Shaping a minibinder against a YbaK-like domain

An arginine projects from a loop of the target, the YbaK/prolyl-tRNA synthetase associated region from Desulfurococcaceae, offering a positive charge and a long side chain to pack against. Nearby lie a hydrophobic patch of leucine and valine, accessible backbone groups and more basic residues. The binder is a 90-residue minibinder. All structures and binding effects described here are computed predictions, not experimental findings.

Target sequence: MSRRGTPERVRGLLEEKGVWYRFYEFPEHTATVEAAVKQVGADPGRIIKTLILIDDEGNYVAAIIPGNKRLSLEKLSRIIGKKLRLARAREVEKATGYPVGAVPPVGHGLKTYVDREVLNVETVIGGGGSTHSLLEMRTKDLLALIQPTVSDIAE

Starting binder sequence: MKNVKLTEEEKKVVEEIAKKIKEIAEKNKGSPDSQSVLFDSGELSKLMRKAVKEGKISEENLREGLKQYFKEFDEDADEWVEIYIEAILG

Folding the sequences together gives this model.
């Protein structure tokens, strides 16, 4: 039976792998960067967003960038060698199983590119699998789990 | 297709919100239904919640107004508008 993405699913993956994480759940949504910063009250530099892209052949990839930056489609397209667009909201759920605004940094199964500046923090805080949850994990564990291409992709 | 009759005041609220969505999309070099629009919608989220809380428009009329507004640009507007409403107001 195929399961949709949930907070329990991503937490289960991390527990299975023995990876430290901290899970946050809030009465207000965390689907926007401003809301996430408000809810955690911590250094906004630790907030990351997981963006889903579709290339000109119809393949999905993921990009992880700091919450206070924007993805450069031009820079990422040069690295991949294909034209890209941001996935539409319905395509995000199709590609990852998670609602838009809720995609965790791990557990989606997509080829992932990480912006170099994400490495500047020891822990990162991203989507927790629902629009009311966040997940914190160590940056080194994130890299080990997803084995990304690290590059300059934000602006 | 459901055709909700909005008051002129409700139409203005829908247009204000829709213009904000388009503005955010342009800044992100994406379409209104992109995930980057949602991520950057902090001020939009406040505007939507305030309009509903103050009774300027019901959540249902906001939903239907945005669907009607964006249908001209995107045949799939109904789906992503529902996603936005659920993520922000749900």
């Amino acid at each position: 039976m195929s399961r949709r993405g949930t907070p329990e699913r991503v937490r289960g993956l991390l527990e299975e792998k023995g990876v430290w994480y901290r899970f946050y759940e809030f009465p207000e949504h965390t689907a926007t960067v401003e809301a996430a910063v408000k809810q955690v009250g911590a250094d906004p530099g630790r907030i990351i967003k997981t963006l889903i892209l579709i290339d000109d052949e119809g393949n999905y990839v993921a990009a992880i960038i700091p919450g206070n930056k924007r993805l450069s489609l031009e820079k990422l397209s040069r690295i991949i060698g294909k034209k890209l667009r941001l996935a539409r909201a319905r395509e995000v759920e199709k590609a990852t199983g998670y609602p838009v605004g809720a995609v965790p940094p791990v557990g989606h199964g997509l080829k992932t590119y990480v912006d170099r500046e994400v490495l500047n923090v020891e822990t990162v805080i991203g989507g927790g699998g629902s629009t009311h949850s966040l997940l914190e994990m160590r940056t080194k564990d994130l890299l080990a789990l997803i084995q990304p291409t690290v590059s300059d992709i934000a602006e | 297709m459901k055709n909700v009759k909005l008051t002129e005041e409700e139409k203005k609220v829908v247009e204000e919100i829709a213009k904000k969505i388009k503005e955010i999309a342009e800044k992100n070099k994406g379409s209104p239904d992109s995930q980057s629009v949602l991520f950057d919608s902090g001020e939009l989220s406040k505007l939507m919640r305030k309009a509903v809380k103050e009774g300027k428009i019901s959540e249902e009329n906001l939903r239907e107004g945005l669907k009607q507004y964006f249908k001209e640009f995107d045949e799939d507007a109904d789906e992503w508008v529902e996603i936005y409403i659920e993520a922000i107001l749900g």

That arginine is target Arg88, and in the starting design it forms salt bridges with binder Asp33 and Asp74. The binder's second helix lays Gln35, Leu38 and Phe39 over the patch around target Leu51 and Val100, while its Asp40 pairs with target Lys49 and Arg70. From the binder's fourth helix, Asp76 and Glu79 reach target Arg90. Each mutant is made from the best design so far and compared with it.

The first mutant, Ser36Phe + Phe39Ile, leaves predicted affinity about the same. In the binder's second helix, Ser36 only grazes target Leu51 and Leu86, whereas phenylalanine packs against target Arg70 and Leu86. Binder Ile39 keeps the backbone hydrogen bond to target Val33 and the packing against Lys49 and Leu51, but exchanges packing against Val33 for Val100. Neither substitution is kept.

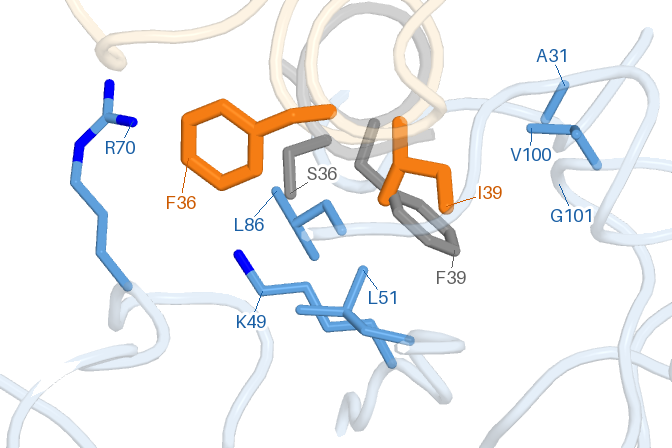
Phe39Ile and Ser36Phe near target Lys49, Leu51, Arg70 and Leu86, with old side chains gray, new ones orange and target residues blue. Here and below, any dashes link polar atoms that lie close in one sampled model; the text goes by what most predictions agree on, which may be fewer bonds.

Ser34Trp + Ala87Leu is a poorer predicted binder. Binder Ser34, in a loop, lightly touches target Leu86, and binder Ala87, in the fourth helix, skims target His29, Ala31 and Thr131. The mutant cannot be placed reliably on the target. One or both sites may lack room for a larger side chain.

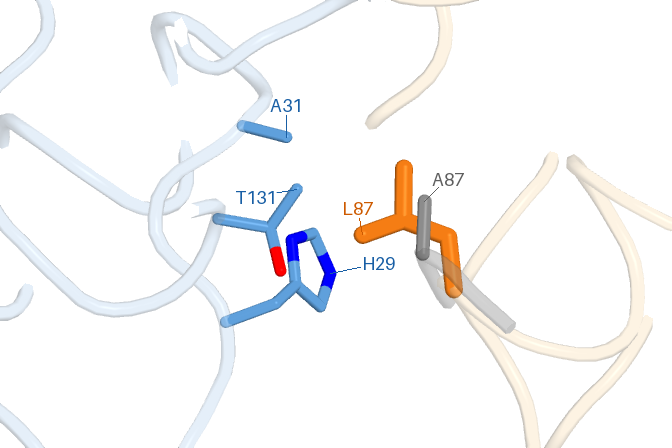
Ala87Leu beside target His29, Ala31 and Thr131.

With Gly42Ala + Ser45Leu + Arg49Met, predicted affinity falls. These second-helix positions are peripheral: Gly42 brushes target Thr32 and Glu34, Arg49 brushes target His29, and Ser45 has no lasting contact. All three become more hydrophobic, but no dependable bound structure emerges, and the sparse original contacts do not explain the loss.

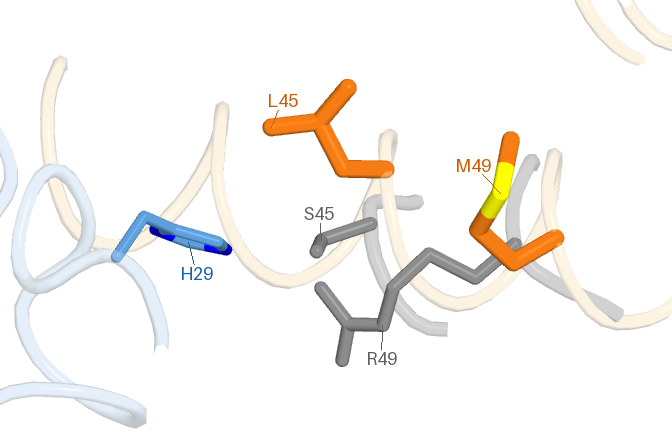
Arg49Met and Ser45Leu, overlaid on the earlier pose, with target His29.

Ser36Gly + Phe39Tyr is expected to leave affinity essentially unchanged. Binder Gly36 retains only a faint contact with target Leu86. Binder Tyr39 loses the hydrogen bond and packing with target Val33, but still rests against Lys49 and Leu51 and adds Gly101. Phenylalanine, isoleucine and tyrosine all cover that lysine and leucine, which suggests that nonpolar bulk matters more here than exact shape. The starting design remains the best so far.

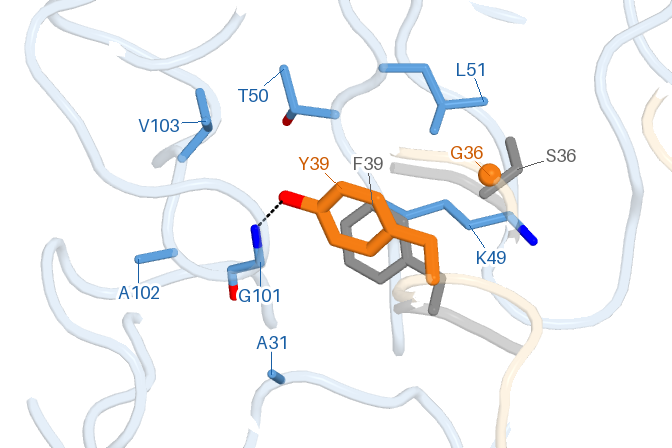
Phe39Tyr and Ser36Gly with target Lys49, Leu51 and Gly101.

For Gln35Asp + Ser36Ala, predicted affinity rises sharply. Binder Gln35 packs against target Leu51, Ile52, Val92 and Val100 and hydrogen-bonds to the backbone of target Ile52 and Ala87. The shorter aspartate keeps the Leu51 and Val100 packing and the bond to Ile52, where a carboxylate can accept a hydrogen bond from a backbone NH. The methyl group of binder Ala36 settles against target Leu51 and Leu86, which serine only grazed.

Elsewhere, binder Asn28 now meets target Arg70, and binder Ser31 packs and hydrogen-bonds with target Arg88, although binder Glu79 loses its packing against target Arg90. The two compact side chains may let the helix and the preceding loop sit more snugly, but their separate contributions are unknown. Both are carried forward in the new best design so far.

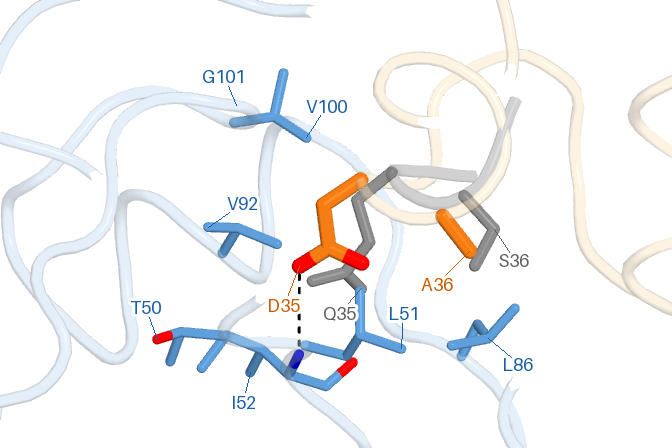
Gln35Asp and Ser36Ala among target Leu51, Ile52, Leu86 and Val100.

Asp33Val + Phe39Ile is a far poorer predicted binder. In the best design so far, the loop residue Asp33 forms a salt bridge with target Arg88, packs against Arg88 and Ala89, and hydrogen-bonds to the Ala89 backbone through both its main chain and its side chain. Valine offers neither charge nor side-chain hydrogen bonds, and the mutant finds no convincing position. Since Phe39Ile was tolerated earlier, albeit with different neighbours, losing the aspartate is the likelier cause.

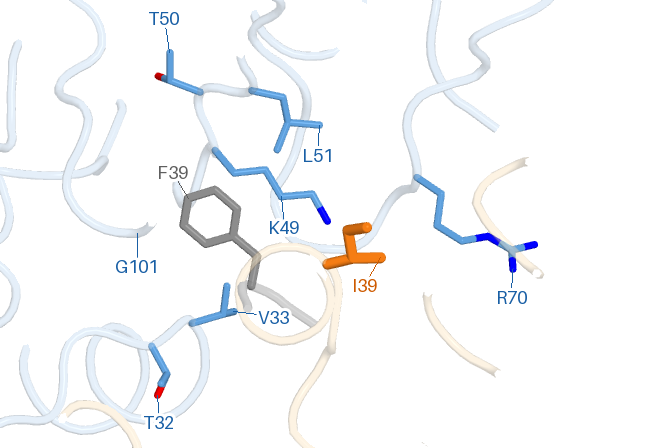
Phe39Ile near target Val33, Lys49, Leu51 and Gly101.

Gly30Leu + Glu43His + Ser45Thr is expected to reduce affinity greatly. Binder Gly30 lies in a loop at the edge of target Leu86, binder Glu43 sits near the like-charged target Glu34, and binder Ser45 just reaches target His29. Removing a repulsion might seem helpful, yet the mutant's placement is uncertain. The loop may need glycine's backbone freedom, though this combination cannot establish that.

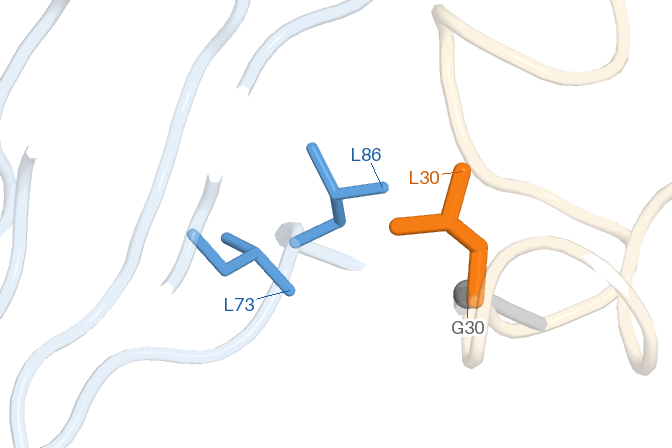
Gly30Leu, superimposed on the earlier pose, with target Leu73 and Leu86.

With Ala36Phe + Phe39Glu, predicted affinity falls steeply. The mutant replaces both the methyl group against target Leu51 and Leu86 and the ring against target Val33, Lys49, Leu51 and Gly101, and it yields no reliable complex. Placing a charge against a leucine is probably costly. Phenylalanine at binder position 36 was tolerated in the first mutant, but may fit less well in the present arrangement.

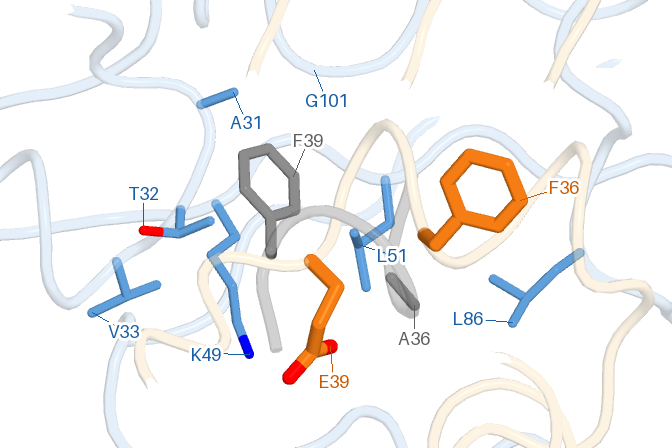
Phe39Glu and Ala36Phe, overlaid on the earlier pose, with target Val33, Lys49, Leu51 and Leu86.

Lys46Glu + Arg49Lys + Ile88Ser is a better predicted binder. In the second helix, Lys46 had formed a salt bridge with target Glu34 and Arg49 a hydrogen bond with target His29, which Ile88 of the binder's fourth helix also grazed. None of the replacements holds a steady contact, and a backbone hydrogen bond from binder Ala87 to target His29 disappears too. The contacts do not explain the gain, though they suggest that this edge of the interface is dispensable. This mutant becomes the best design so far.

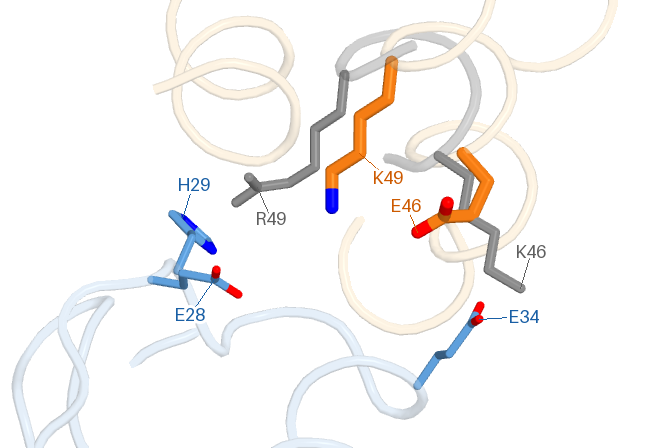
Lys46Glu and Arg49Lys with target Glu28, His29 and Glu34.

Ser31Trp + Asp33Glu is expected to reduce affinity substantially. In the binder's loop, Trp31 still lies against target Arg88 but loses serine's hydrogen bond. Binder Glu33 keeps the salt bridge and packing, yet loses the hydrogen bonds to the backbone of target Ala89. Binder Lys29 gains contact with target Leu73, while binder Lys27 comes up against the like-charged target Arg70. Charge alone seems insufficient in this loop, where short side chains may set the hydrogen-bond geometry.

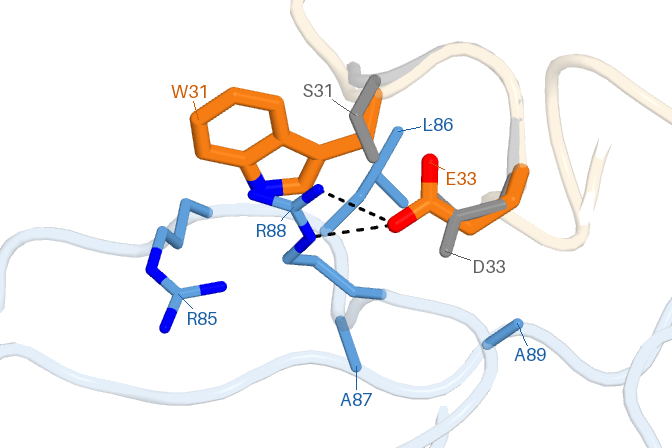
Asp33Glu and Ser31Trp beside target Leu86, Arg88 and Ala89.

Asp35Asn + Gly42Asp makes a much poorer predicted binder. Asparagine removes the charge from the side chain that bonds to the backbone of target Ile52, while the new aspartate adds bulk and negative charge where glycine had skirted target Thr32 and Glu34. Either could be harmful, and there is no trustworthy bound structure to distinguish them.

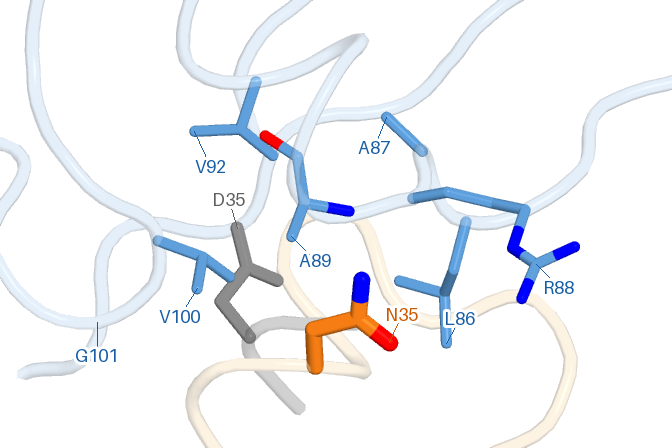
Asp35Asn, laid over the earlier pose, with target Ala87, Val92 and Val100.

For Glu46Arg + Asp76Leu, predicted affinity falls a long way. Binder Glu46 has no persistent partner, whereas Asp76, in the fourth helix, bridges target Arg88 and Arg90. The mutant's binding mode is unresolved. Because earlier designs accommodated a positive lysine at binder position 46, the loss of the aspartate's salt bridges is the more plausible explanation.

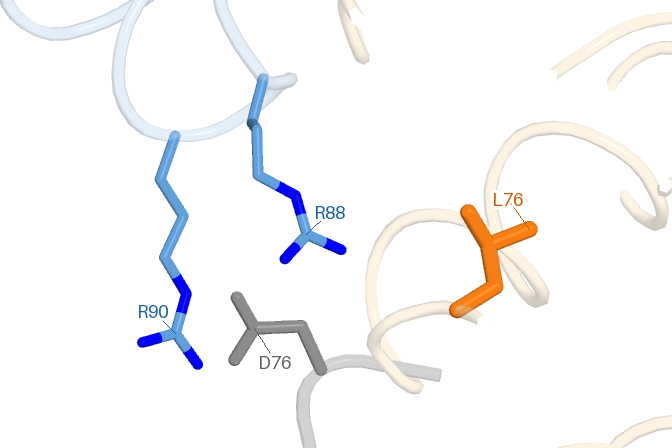
Asp76Leu, overlaid on the earlier pose, with target Arg88 and Arg90.

Lys29Arg + Glu79Arg + Ile83Lys is expected to reduce affinity severely. Binder Lys29 only skims target Leu73 and Leu86, and binder Ile83 skims target Ala89 and Val100, but binder Glu79 now forms a salt bridge with target Arg90. No clear pose is found. Reversing that charge and adding a lysine one turn away probably sets the fourth helix against the target's arginines electrostatically.

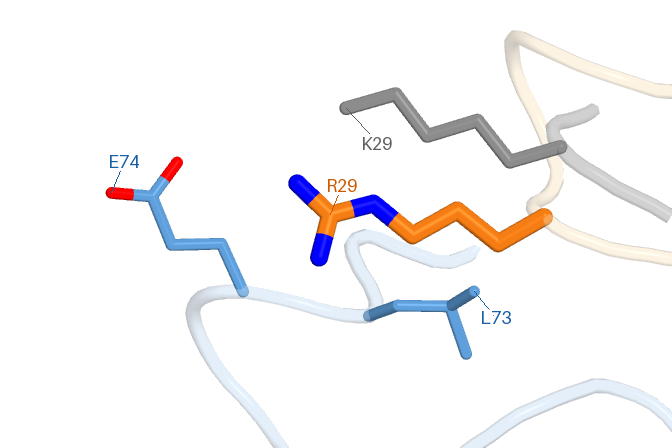
Lys29Arg near target Leu73 and Glu74.

Leu38Gln + Asp76Gly + Glu79His is a far poorer predicted binder. Binder Gly76 and His79 no longer engage target Arg88 or Arg90, and the binder adopts a different pose. Where Leu38 of the second helix rested on target Val100, glutamine meets target Leu51 and hydrogen-bonds to the backbone of target Ile52 and Ala87. These new bonds apparently cannot make up for the lost salt bridges and packing.

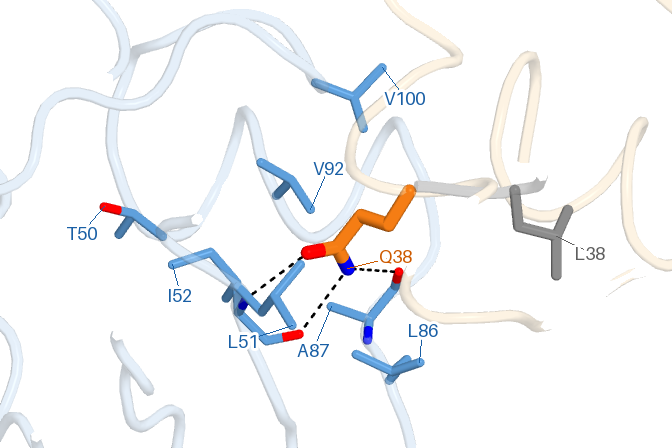
Leu38Gln, with the old binder laid onto the new pose, among target Leu51, Ile52, Ala87 and Val100.

With Asp33Ser + Asp35Gln, predicted affinity falls sharply. Serine cannot form the salt bridge to target Arg88, and glutamine restores the longer side chain beside target Ile52. The mutant has no well-defined placement, consistent with a need for one or both aspartates.

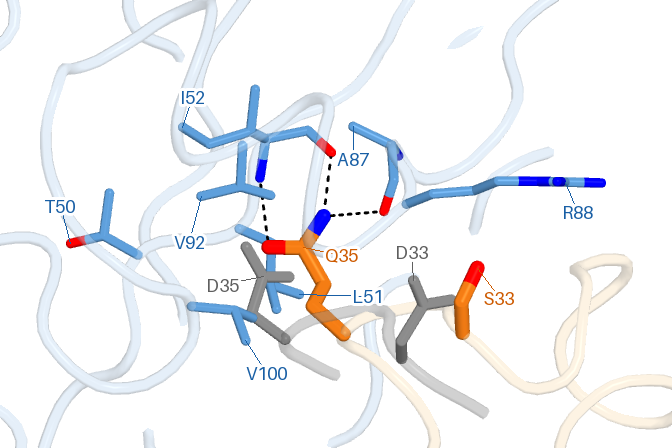
Asp35Gln and Asp33Ser with target Leu51, Ile52, Arg88 and Val100.

Asp35Asn + Phe39Glu is expected to reduce affinity greatly. Binder Asn35 preserves the aspartate's contacts and adds a hydrogen bond to the backbone of target Ala87. Binder Glu39 touches only target Lys49, giving up Leu51, Gly101 and the backbone bond to Val33. The salt bridge from binder Glu79 to target Arg90 also breaks, and binder Lys27 approaches the like-charged target Arg70. Lost hydrophobic cover is a reasonable explanation, although the asparagine may share responsibility.

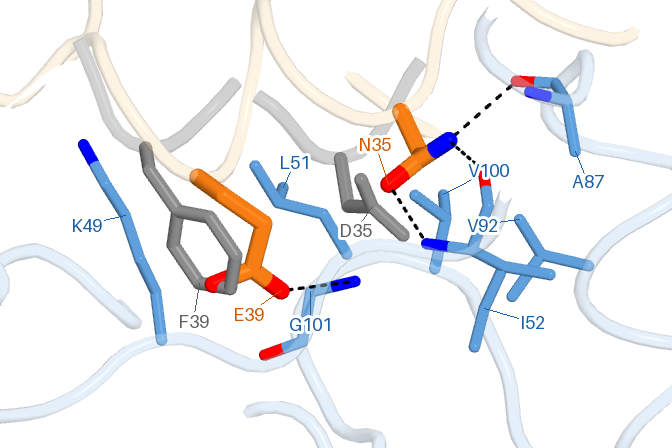
Asp35Asn and Phe39Glu with target Lys49, Leu51, Ile52 and Ala87.

Asn3Glu + Asp35Gln is a much poorer predicted binder. Binder Asn3 lies in a loop with no stable target contact, so suspicion falls on position 35, beside target Leu51, Ile52 and Val100. The mutant cannot be positioned with confidence even though binder Ala36 remains. This supports a preference for aspartate, without excluding an indirect effect of Asn3Glu.

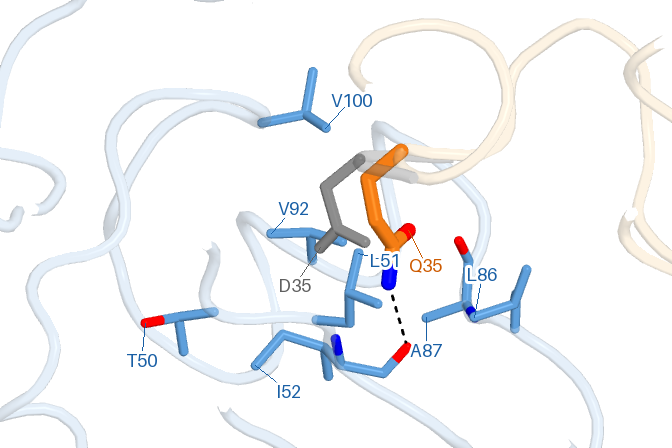
Asp35Gln among target Leu51, Ile52, Val92 and Val100.

For Asp76Asn + Glu79Arg, predicted affinity falls steeply. The original fourth-helix carboxylates both pair with target Arg90, and Asp76 also with target Arg88. One becomes neutral and the other positive, and no credible complex results. As in the other mutants at these positions, the likely cost is lost charge complementarity.

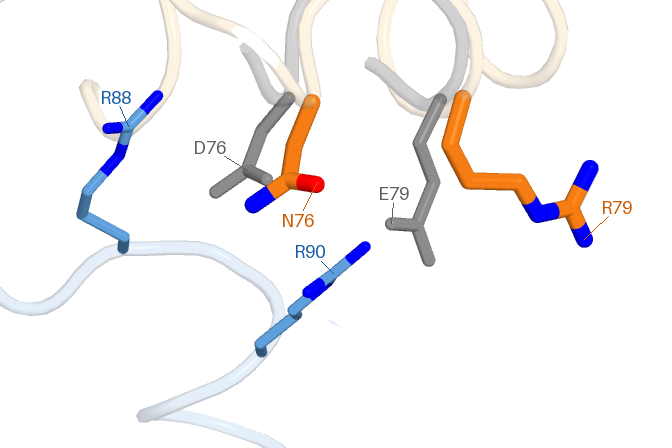
Glu79Arg and Asp76Asn, superimposed on the earlier pose, with target Arg88 and Arg90.

The best design overall carries Gln35Asp + Ser36Ala + Lys46Glu + Arg49Lys + Ile88Ser. It is a far better predicted binder than the starting design, and its interface is modelled with confidence.

Final binder sequence: MKNVKLTEEEKKVVEEIAKKIKEIAEKNKGSPDSDAVLFDSGELSELMKKAVKEGKISEENLREGLKQYFKEFDEDADEWVEIYIEASLG

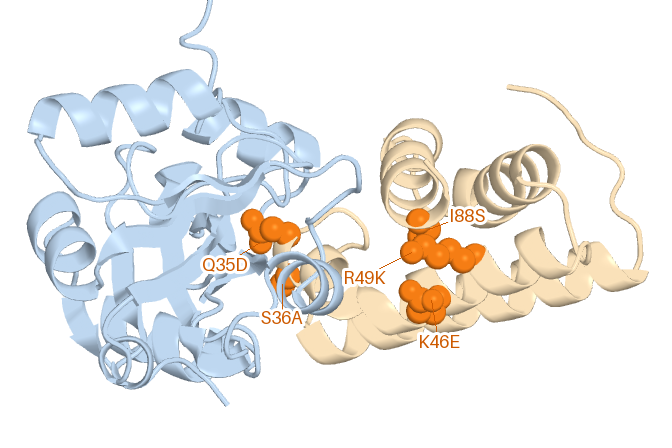
The whole final complex, with the target pale blue, the binder pale orange and side chains that differ from the start as orange spheres.

The predictions favor a binder that fits closely over the target's hydrophobic patch and meets the surrounding basic residues with acids. At the centre, they favor binder Asp35 bonded to the backbone of target Ile52, together with a small nonpolar Ala36 against target Leu51 and Leu86. Binder Leu38 covers target Val100, and a bulky, largely nonpolar residue at binder position 39 covers target Lys49 and Leu51. In the binder's loop, the short polar Ser31 and Asp33 hold target Arg88, with Asp33 also bonding to the backbone of target Ala89. Binder Asp40, Asp74, Asp76 and Glu79 complete the pairing with target Lys49, Arg70, Arg88 and Arg90, although Asp40 and Asp74 were never varied.

Contacts with target His29 and Glu34 appear optional. Because the substitutions came in groups, the warnings are inferences, but the predictions argue against replacing the binder's aspartates at 33 and 35 even with close relatives, putting an acid at 39, crowding loop positions 30, 31 and 34 with large side chains, and neutralizing or reversing the charges at 76 and 79.